Interviewer: The target is an AraC effector-binding domain-containing protein from Falsigemmobacter, possibly just one domain of it.

Target sequence: MYPVRVTTLETQPMLLMPWTGPYAEVEKGFEKLEEILAGARVFAPEVEAIVGIYLDDPSTTPPADQRADLGVLMSEILAAPEGMTPAELSPGRYAVLTHKGGFDSLMKAWCWFYEDWMPGSGEQIDDSRKPFELYADSMEPGIQPDDAEILICVPVAG

Starting minibinder: SIEILEQYLINFYNGLGRFSPHFIVLAAIKLVEDLEGVSLEDLSREALEAAFESFKVARDYAEGEDRERIQKMIDEVEAVLDAMN

Predicted starting complex, target first:
């Protein structure tokens, strides 16, 4: 149902803020991220995308204990603001799903990706790397959420 | 330093299309605070033009005291730019 491509992603610097709480409430985490970035004057062009890395399986982790790393892909290495840690995007092969439809349908896209597409694809999930979302377009509160393009990136073997 | 502040202003201007209105107002207020502590004529024309254009965008999203503070800085930057001509 969604466009999927398999591609190789290169490593890229990131600044990450840890967030603990229900994934259903992750928008609160992104609001905190905006406060940290503004306070640290972390702006374009160095900021290339917003990123969310989901560290736990929500089907087996109680909502209050769910962990994510929220942050930004950066064009170059910068000093990390208080509250953020420098990191690197794990390089390698990824299956990349393009989602448009806002946050309300995002879980359906994840489920379809894992349950429908992946089994028939001939690809094997690489459990040594974490899946993540990229917000390729600007994600803006007050802008229609359904217009945001979200890339769901699942690491695959090879 | 002045060079770092100039880069922040240029980066903010170049990134306006990537950030939410809420972030734009937050960031503009931080930059206005930075500028209140310096002599504006020490900044390059490029940095002052970036501030002028980006703060006008931020002002249009801002309300109340934030809007007034941003507008005051817009006026000060404009006066310095006009004096450079």
């Amino acid at each position: 149902m969604y466009p999927v491509r398999v591609t190789t992603l290169e490593t890229q610097p990131m600044l990450l803020m840890p967030w603990t709480g229900p994934y259903a409430e992750v928008e609160k985490g992104f609001e905190k991220l905006e406060e940290i970035l503004a306070g640290a004057r972390v702006f374009a062009p160095e900021v290339e995308a917003i990123v969310g890395i989901y560290l736990d399986d929500p089907s087996t982790t109680p909502p209050a204990d769910q962990r994510a790393d929220l942050g930004v892909l950066m064009s170059e290495i910068l000093a990390a603001p208080e509250g953020m840690t420098p990191a690197e995007l794990s390089p390698g092969r990824y299956a990349v799903l393009t989602h448009k439809g806002g946050f309300d349908s995002l879980m359906k896209a994840w489920c379809w990706f894992y349950e429908d597409w992946m089994p028939g694809s001939g690809e094997q999930i690489d459990d040594s790397r974490k899946p993540f979302e990229l917000y390729a377009d600007s994600m803006e509160p007050g802008i229609q959420p359904d217009d945001a393009e979200i890339l769901i990136c699942v690491p695959v073997a090879g | 330093s002045i060079e770092i502040l100039e880069q922040y202003l240029i980066n903010f201007y170049n990134g306006l299309g990537r950030f939410s209105p809420h972030f734009i107002v937050l960031a503009a207020i931080k930059l206005v605070e930075d500028l209140e502590g310096v002599s504006l004529e020490d900044l390059s024309r490029e940095a002052l033009e970036a501030a002028f254009e980006s703060f006008k965008v931020a002002r249009d999203y801002a309300e109340g005291e934030d809007r007034e503070r941003i507008q005051k800085m817009i006026d000060e930057v404009e006066a310095v730019l006009d004096a450079m001509n």

Designer: All structures and binding effects here come from computation, not measurement.

Interviewer: The first design is F12→A, in the binder's first helix, where the ring rests against target F43. What happens?

Designer: The edit is predicted to be tolerated, with no real gain, so the parent sequence stays. Alanine still touches F43, suggesting that the ring contributes little.

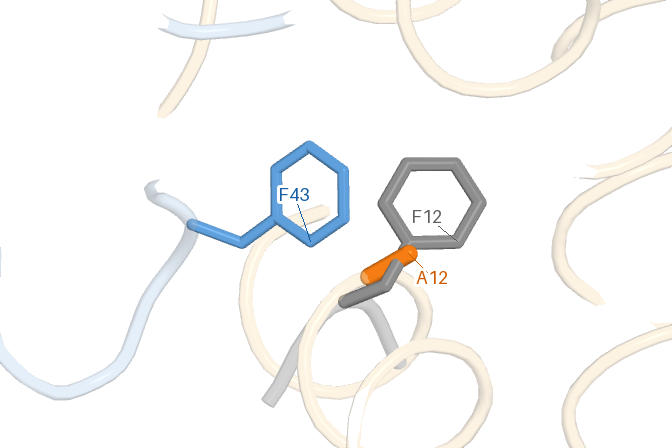
F12→A beside target F43, with the old side chain gray, the new one orange and target residues blue. These views use one predicted model apiece and draw its polar contacts as dashes; the description keeps to bonds found in a majority of the models.

Interviewer: What about F19→N with L31→M? Binder F19, in a loop, contacts target V47, and L31, in the second helix, contacts target F43.

Designer: Computed binding drops sharply, and both edits are discarded. No reliable bound arrangement emerges. Either the polar asparagine or the more flexible methionine could disturb hydrophobic packing.

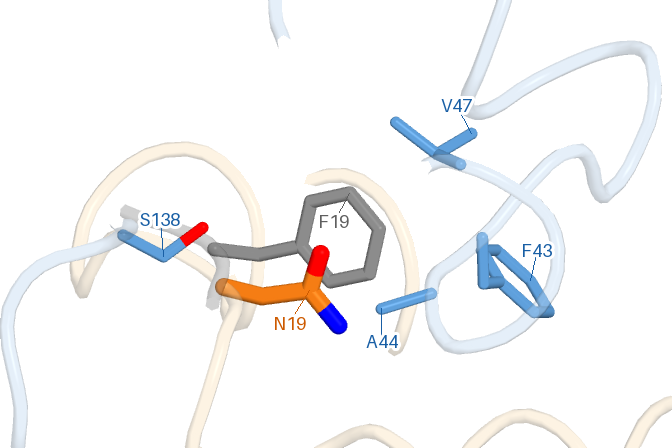
F19→N with target F43, A44, V47 and S138.

Interviewer: And L31→K alone, replacing that same leucine against target F43?

Designer: The predicted effect is strongly negative, so we keep leucine. The binder's placement becomes uncertain. A positive charge probably suits neither this hydrophobic spot nor the nearby target R41.

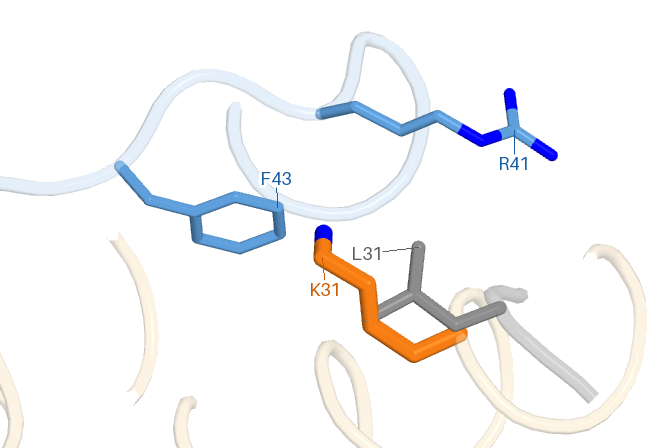
L31→K with target R41 and F43.

Interviewer: Next is D34→Q. This aspartate in the binder's second helix forms a salt bridge with target R41.

Designer: That is predicted to be very damaging, and the parent sequence stands. There is no convincing docked structure. Glutamine can hydrogen bond but has no charge, so the ionic pairing seems important.

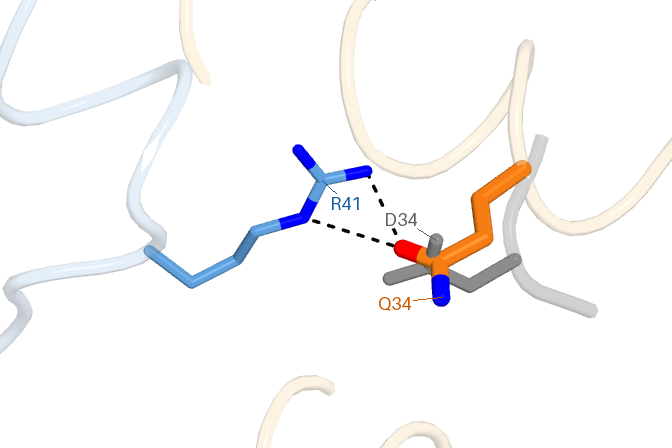
D34→Q with target R41.

Interviewer: Suppose Y8→S comes with D34→F. Binder Y8, in the first helix, lies against target R41, the salt-bridge partner of D34.

Designer: The modelled interaction gets much weaker, and neither edit is kept. With no dependable complex to inspect, I can't assess serine separately. Losing the aspartate's charge could be enough, as the glutamine suggests.

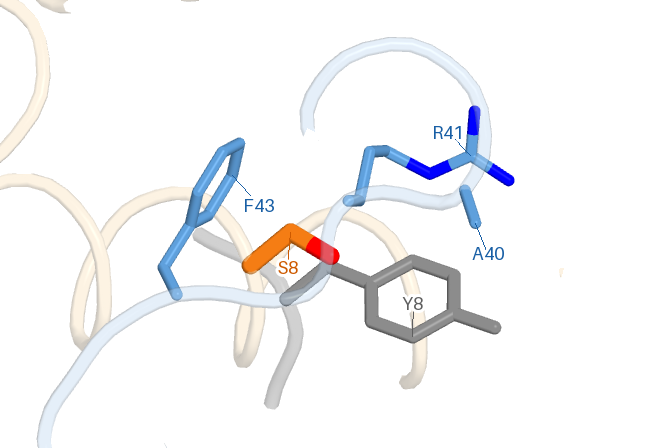
Y8→S with target A40, R41 and F43.

Interviewer: How does H22→R fare? The histidine, in the binder's second helix, hydrogen bonds to target E34.

Designer: Computed binding goes up, and this becomes the parent sequence. Arginine forms salt bridges with target E34 and E35, lies against E31 and hydrogen bonds to its backbone. A long, positive side chain likely suits this acidic helix, even though binder N11 loses its hydrogen bond to target E46.

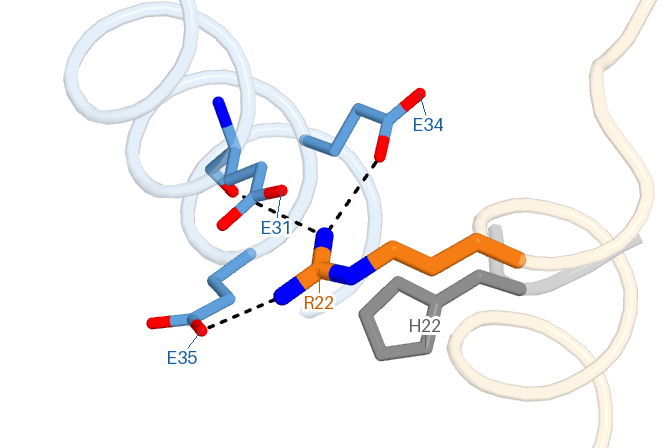
H22→R with target E31, E34 and E35.

Interviewer: Now the binder's loop gets F19→A and S20→G. In the current parent sequence, F19 touches target F43, A44 and M139, while S20 hydrogen bonds to target E34.

Designer: The predicted effect is positive, and both edits carry forward. A19 only grazes target M139, and G20 only grazes E140. However, binder R18 gains hydrogen bonds to the backbone of target E48 and A136, and N11 recovers its bond to E46. A smaller, more flexible loop may help its neighbors settle.

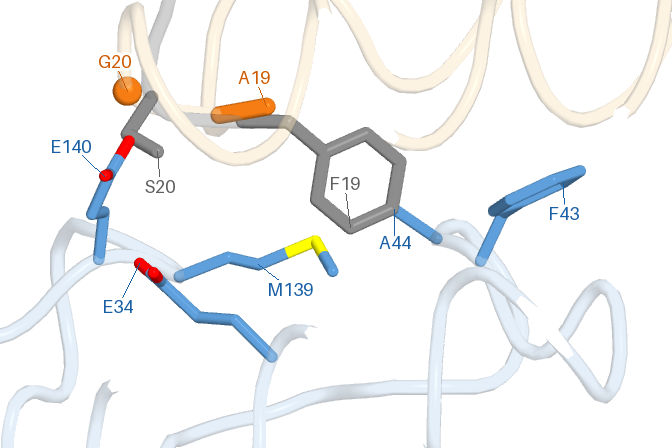
F19→A and S20→G with target E34, F43, A44, M139 and E140.

Interviewer: Then come A27→L and K30→Y in the second helix. Binder A27 touches target F43. K30 touches G39, and its backbone hydrogen bonds with R41.

Designer: The modelled interaction gets stronger, making this the new parent sequence. Leucine reaches target A38 and R41 as well as F43. Tyrosine covers A38, G39 and R41 and keeps the backbone bond. The pair probably fills the space at the end of the target helix better, offsetting some contacts lost by binder N11 and R18.

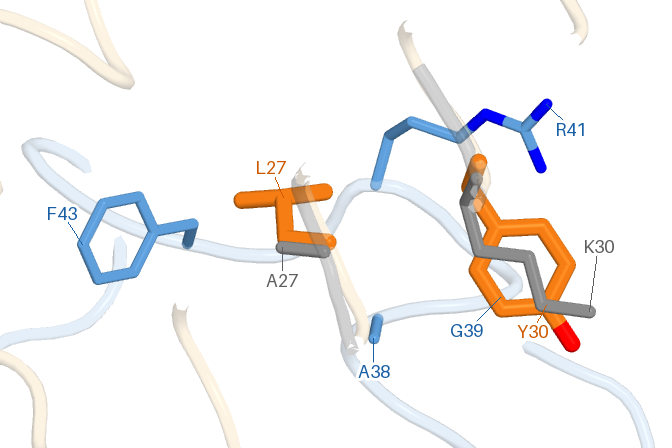
K30→Y and A27→L with target A38, G39, R41 and F43.

Interviewer: What if that tyrosine, lying over target A38, G39 and R41, undergoes Y30→T?

Designer: Computed binding hardly moves, so tyrosine stays. Threonine still touches G39 and R41, and hydrogen bonds to the A38 backbone. The ring appears dispensable, which hints that L27 supplied much of the earlier gain without establishing it.

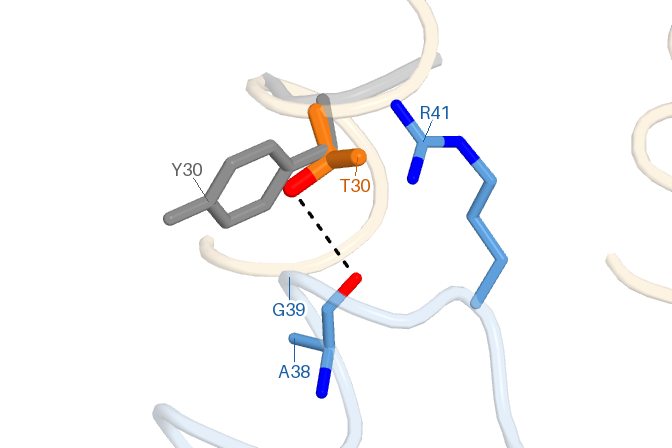
Y30→T with target A38, G39 and R41.

Interviewer: Back in the first helix, what does F12→Y do? Binder F12 now only brushes target F43.

Designer: The predicted effect is neutral, and the parent sequence is unchanged. Tyrosine makes equally slight contact. Together with the alanine result, that suggests a peripheral position.

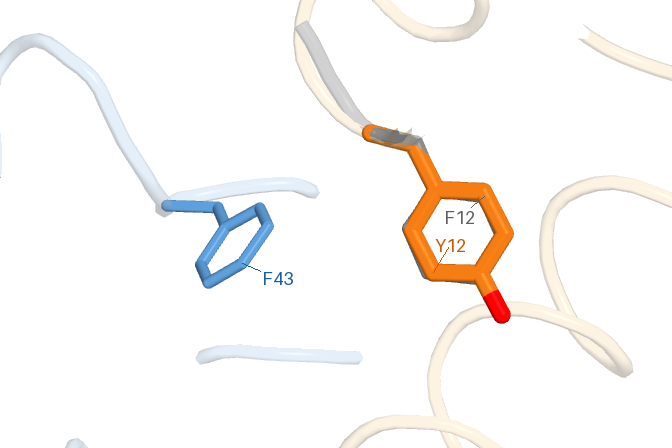
F12→Y with target F43.

Interviewer: And A19→D? This alanine in the binder's loop now sits against target F43.

Designer: It is predicted to be tolerated but no better, so it isn't adopted. D19 trades the F43 contact for a backbone-to-backbone hydrogen bond with target M139. That bond needs no particular side chain, and the charge seems to cost little.

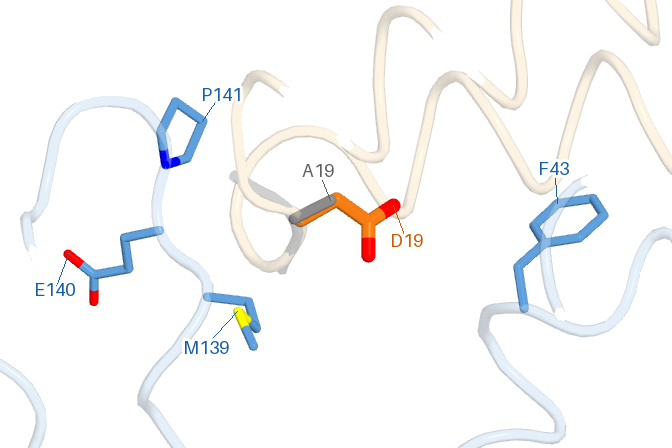
A19→D with target F43, M139, E140 and P141.

Interviewer: What about A19→F, returning that F43 neighbor to its starting identity?

Designer: The modelled interaction stays about level, and we keep alanine. The ring contacts target F43, A44 and M139, while binder R18 loses its packing against M139. With alanine, aspartate and phenylalanine so similar, the earlier loop gain more likely came from G20, and the F19→N design more likely suffered from L31→M.

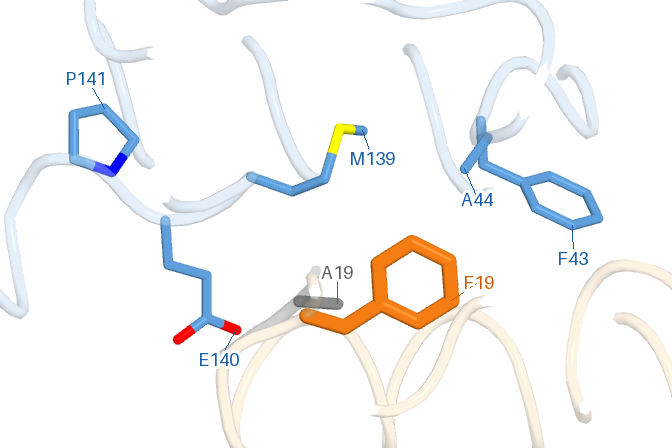
A19→F with target F43, A44, M139, E140 and P141.

Interviewer: Next, R22→K with F23→L. Binder R22 engages target E31, E34 and E35. F23, beside it in the second helix, nestles against E34, L37, A38 and F43.

Designer: Computed binding falls a long way, and both edits are dropped. Lysine leaves the acidic helix and scarcely reaches target E140, while leucine contacts F43, M139 and E140. This part of the binder appears to shift, so keeping a positive charge and a hydrophobic side chain isn't sufficient. Either edit could be responsible.

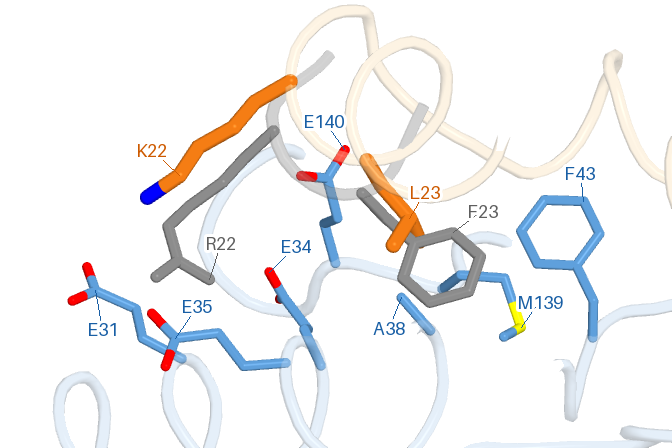
F23→L and R22→K with target E31, E34, E35, A38, F43, M139 and E140.

Interviewer: How about F23→W alone, in that pocket of target E34, L37, A38 and F43?

Designer: The predicted effect is negative, so phenylalanine remains. Tryptophan reaches target I50 and M139 but loses A38, and binder R18 comes away from target A44. The larger ring probably can't fit without displacing its surroundings.

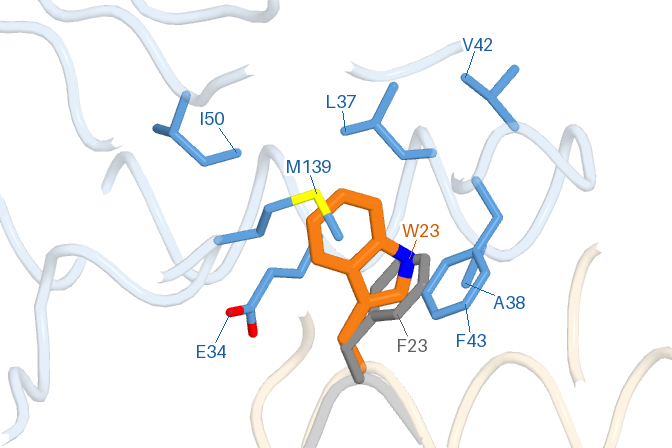
F23→W with target E34, L37, A38, V42, F43, I50 and M139.

Interviewer: Take G20→R with L27→E. Binder G20 lightly touches target E140, and L27 lies against A38, R41 and F43.

Designer: The modelled interaction weakens greatly, and the parent sequence holds. R20 does form a salt bridge with target E34, but binder E27 loses R41, and both A19 and F23 lose F43. Placing a carboxylate against a hydrophobic patch is a plausible cause, as is losing glycine's flexibility.

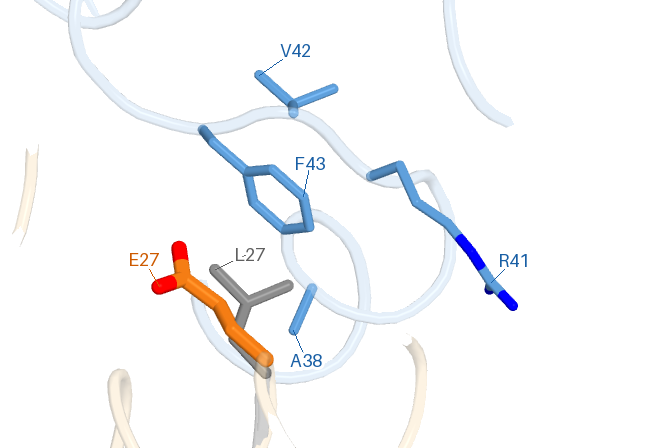
L27→E with target A38, R41, V42 and F43.

Interviewer: What follows from L26→R with D34→T, both in the second helix? Binder L26 rests on target E34 and E35, and binder D34 pairs with target R41.

Designer: The combination is predicted to be severely damaging and is set aside. No trustworthy binding geometry results. Arginine might seem suited to those glutamates, but its effect can't be separated from removing the aspartate, which again may be enough.

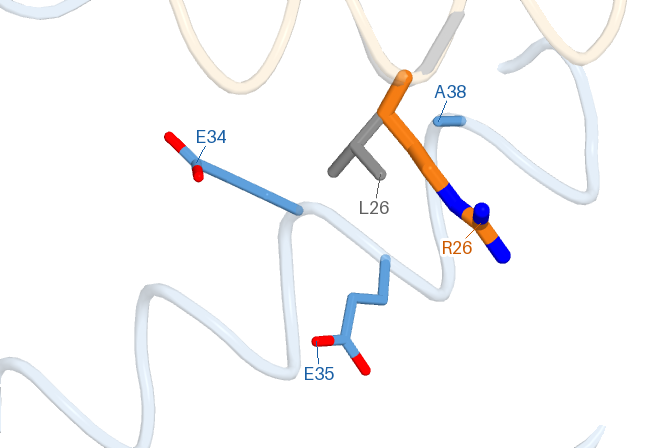
L26→R laid onto the earlier design's pose, with target E34, E35 and A38.

Interviewer: And R18→L with F23→L? Binder R18, in the first helix, touches target A44 and M139 and hydrogen bonds to the backbone of V47 and M139. F23 occupies the pocket by L37.

Designer: Computed binding goes down steeply, so neither is retained. L18 contacts target V47, E48 and D137 without those hydrogen bonds. L23 keeps E34, A38 and F43 but misses L37. Lost polar anchoring and an underfilled pocket may both contribute.

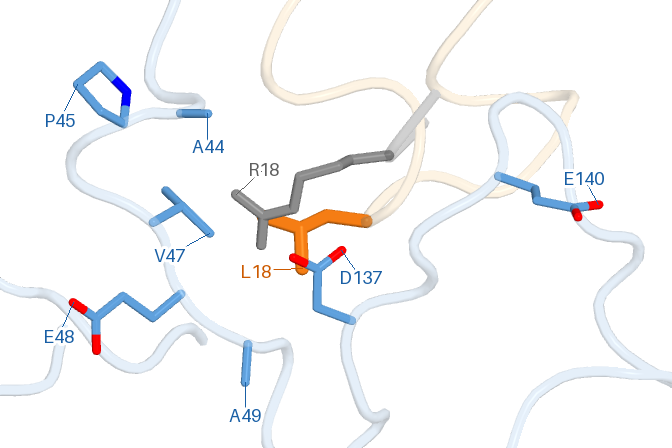
R18→L with target A44, P45, V47, E48, A49, D137 and E140.

Interviewer: Which design comes out best overall?

Designer: The one combining F19→A, S20→G, H22→R, A27→L and K30→Y. Its predicted binding is far stronger than the starting design's, and its interface is modelled with confidence.

Final sequence: SIEILEQYLINFYNGLGRAGPRFIVLLAIYLVEDLEGVSLEDLSREALEAAFESFKVARDYAEGEDRERIQKMIDEVEAVLDAMN

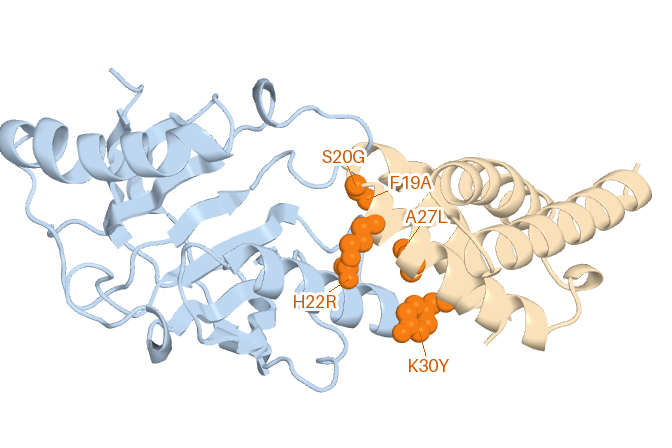
The final complex, with the target pale blue, the binder pale orange and side chains that differ from the start as orange spheres.

Interviewer: So what does this target want from a binder?

Designer: The predictions favor a hydrophobic center with charged partners on either side. On the binder, phenylalanine at 23 and leucine at 27 cover the patch around target L37, A38 and F43. Arginine at 22 meets target E34 and E35, and aspartate at 34 pairs with target R41. Arginine at 18 and glycine at 20 also look worth keeping, as do Y8 and L26, though these were only edited alongside other positions. Binder positions 12, 19 and 30 allow more variety.

The predictions argue against removing the negative charge at binder position 34, putting lysine in place of L31 or enlarging F23 to tryptophan. With less certainty, because the edits came in pairs, they also discourage leucine at 23, lysine at 22, glutamate at 27 and methionine at 31.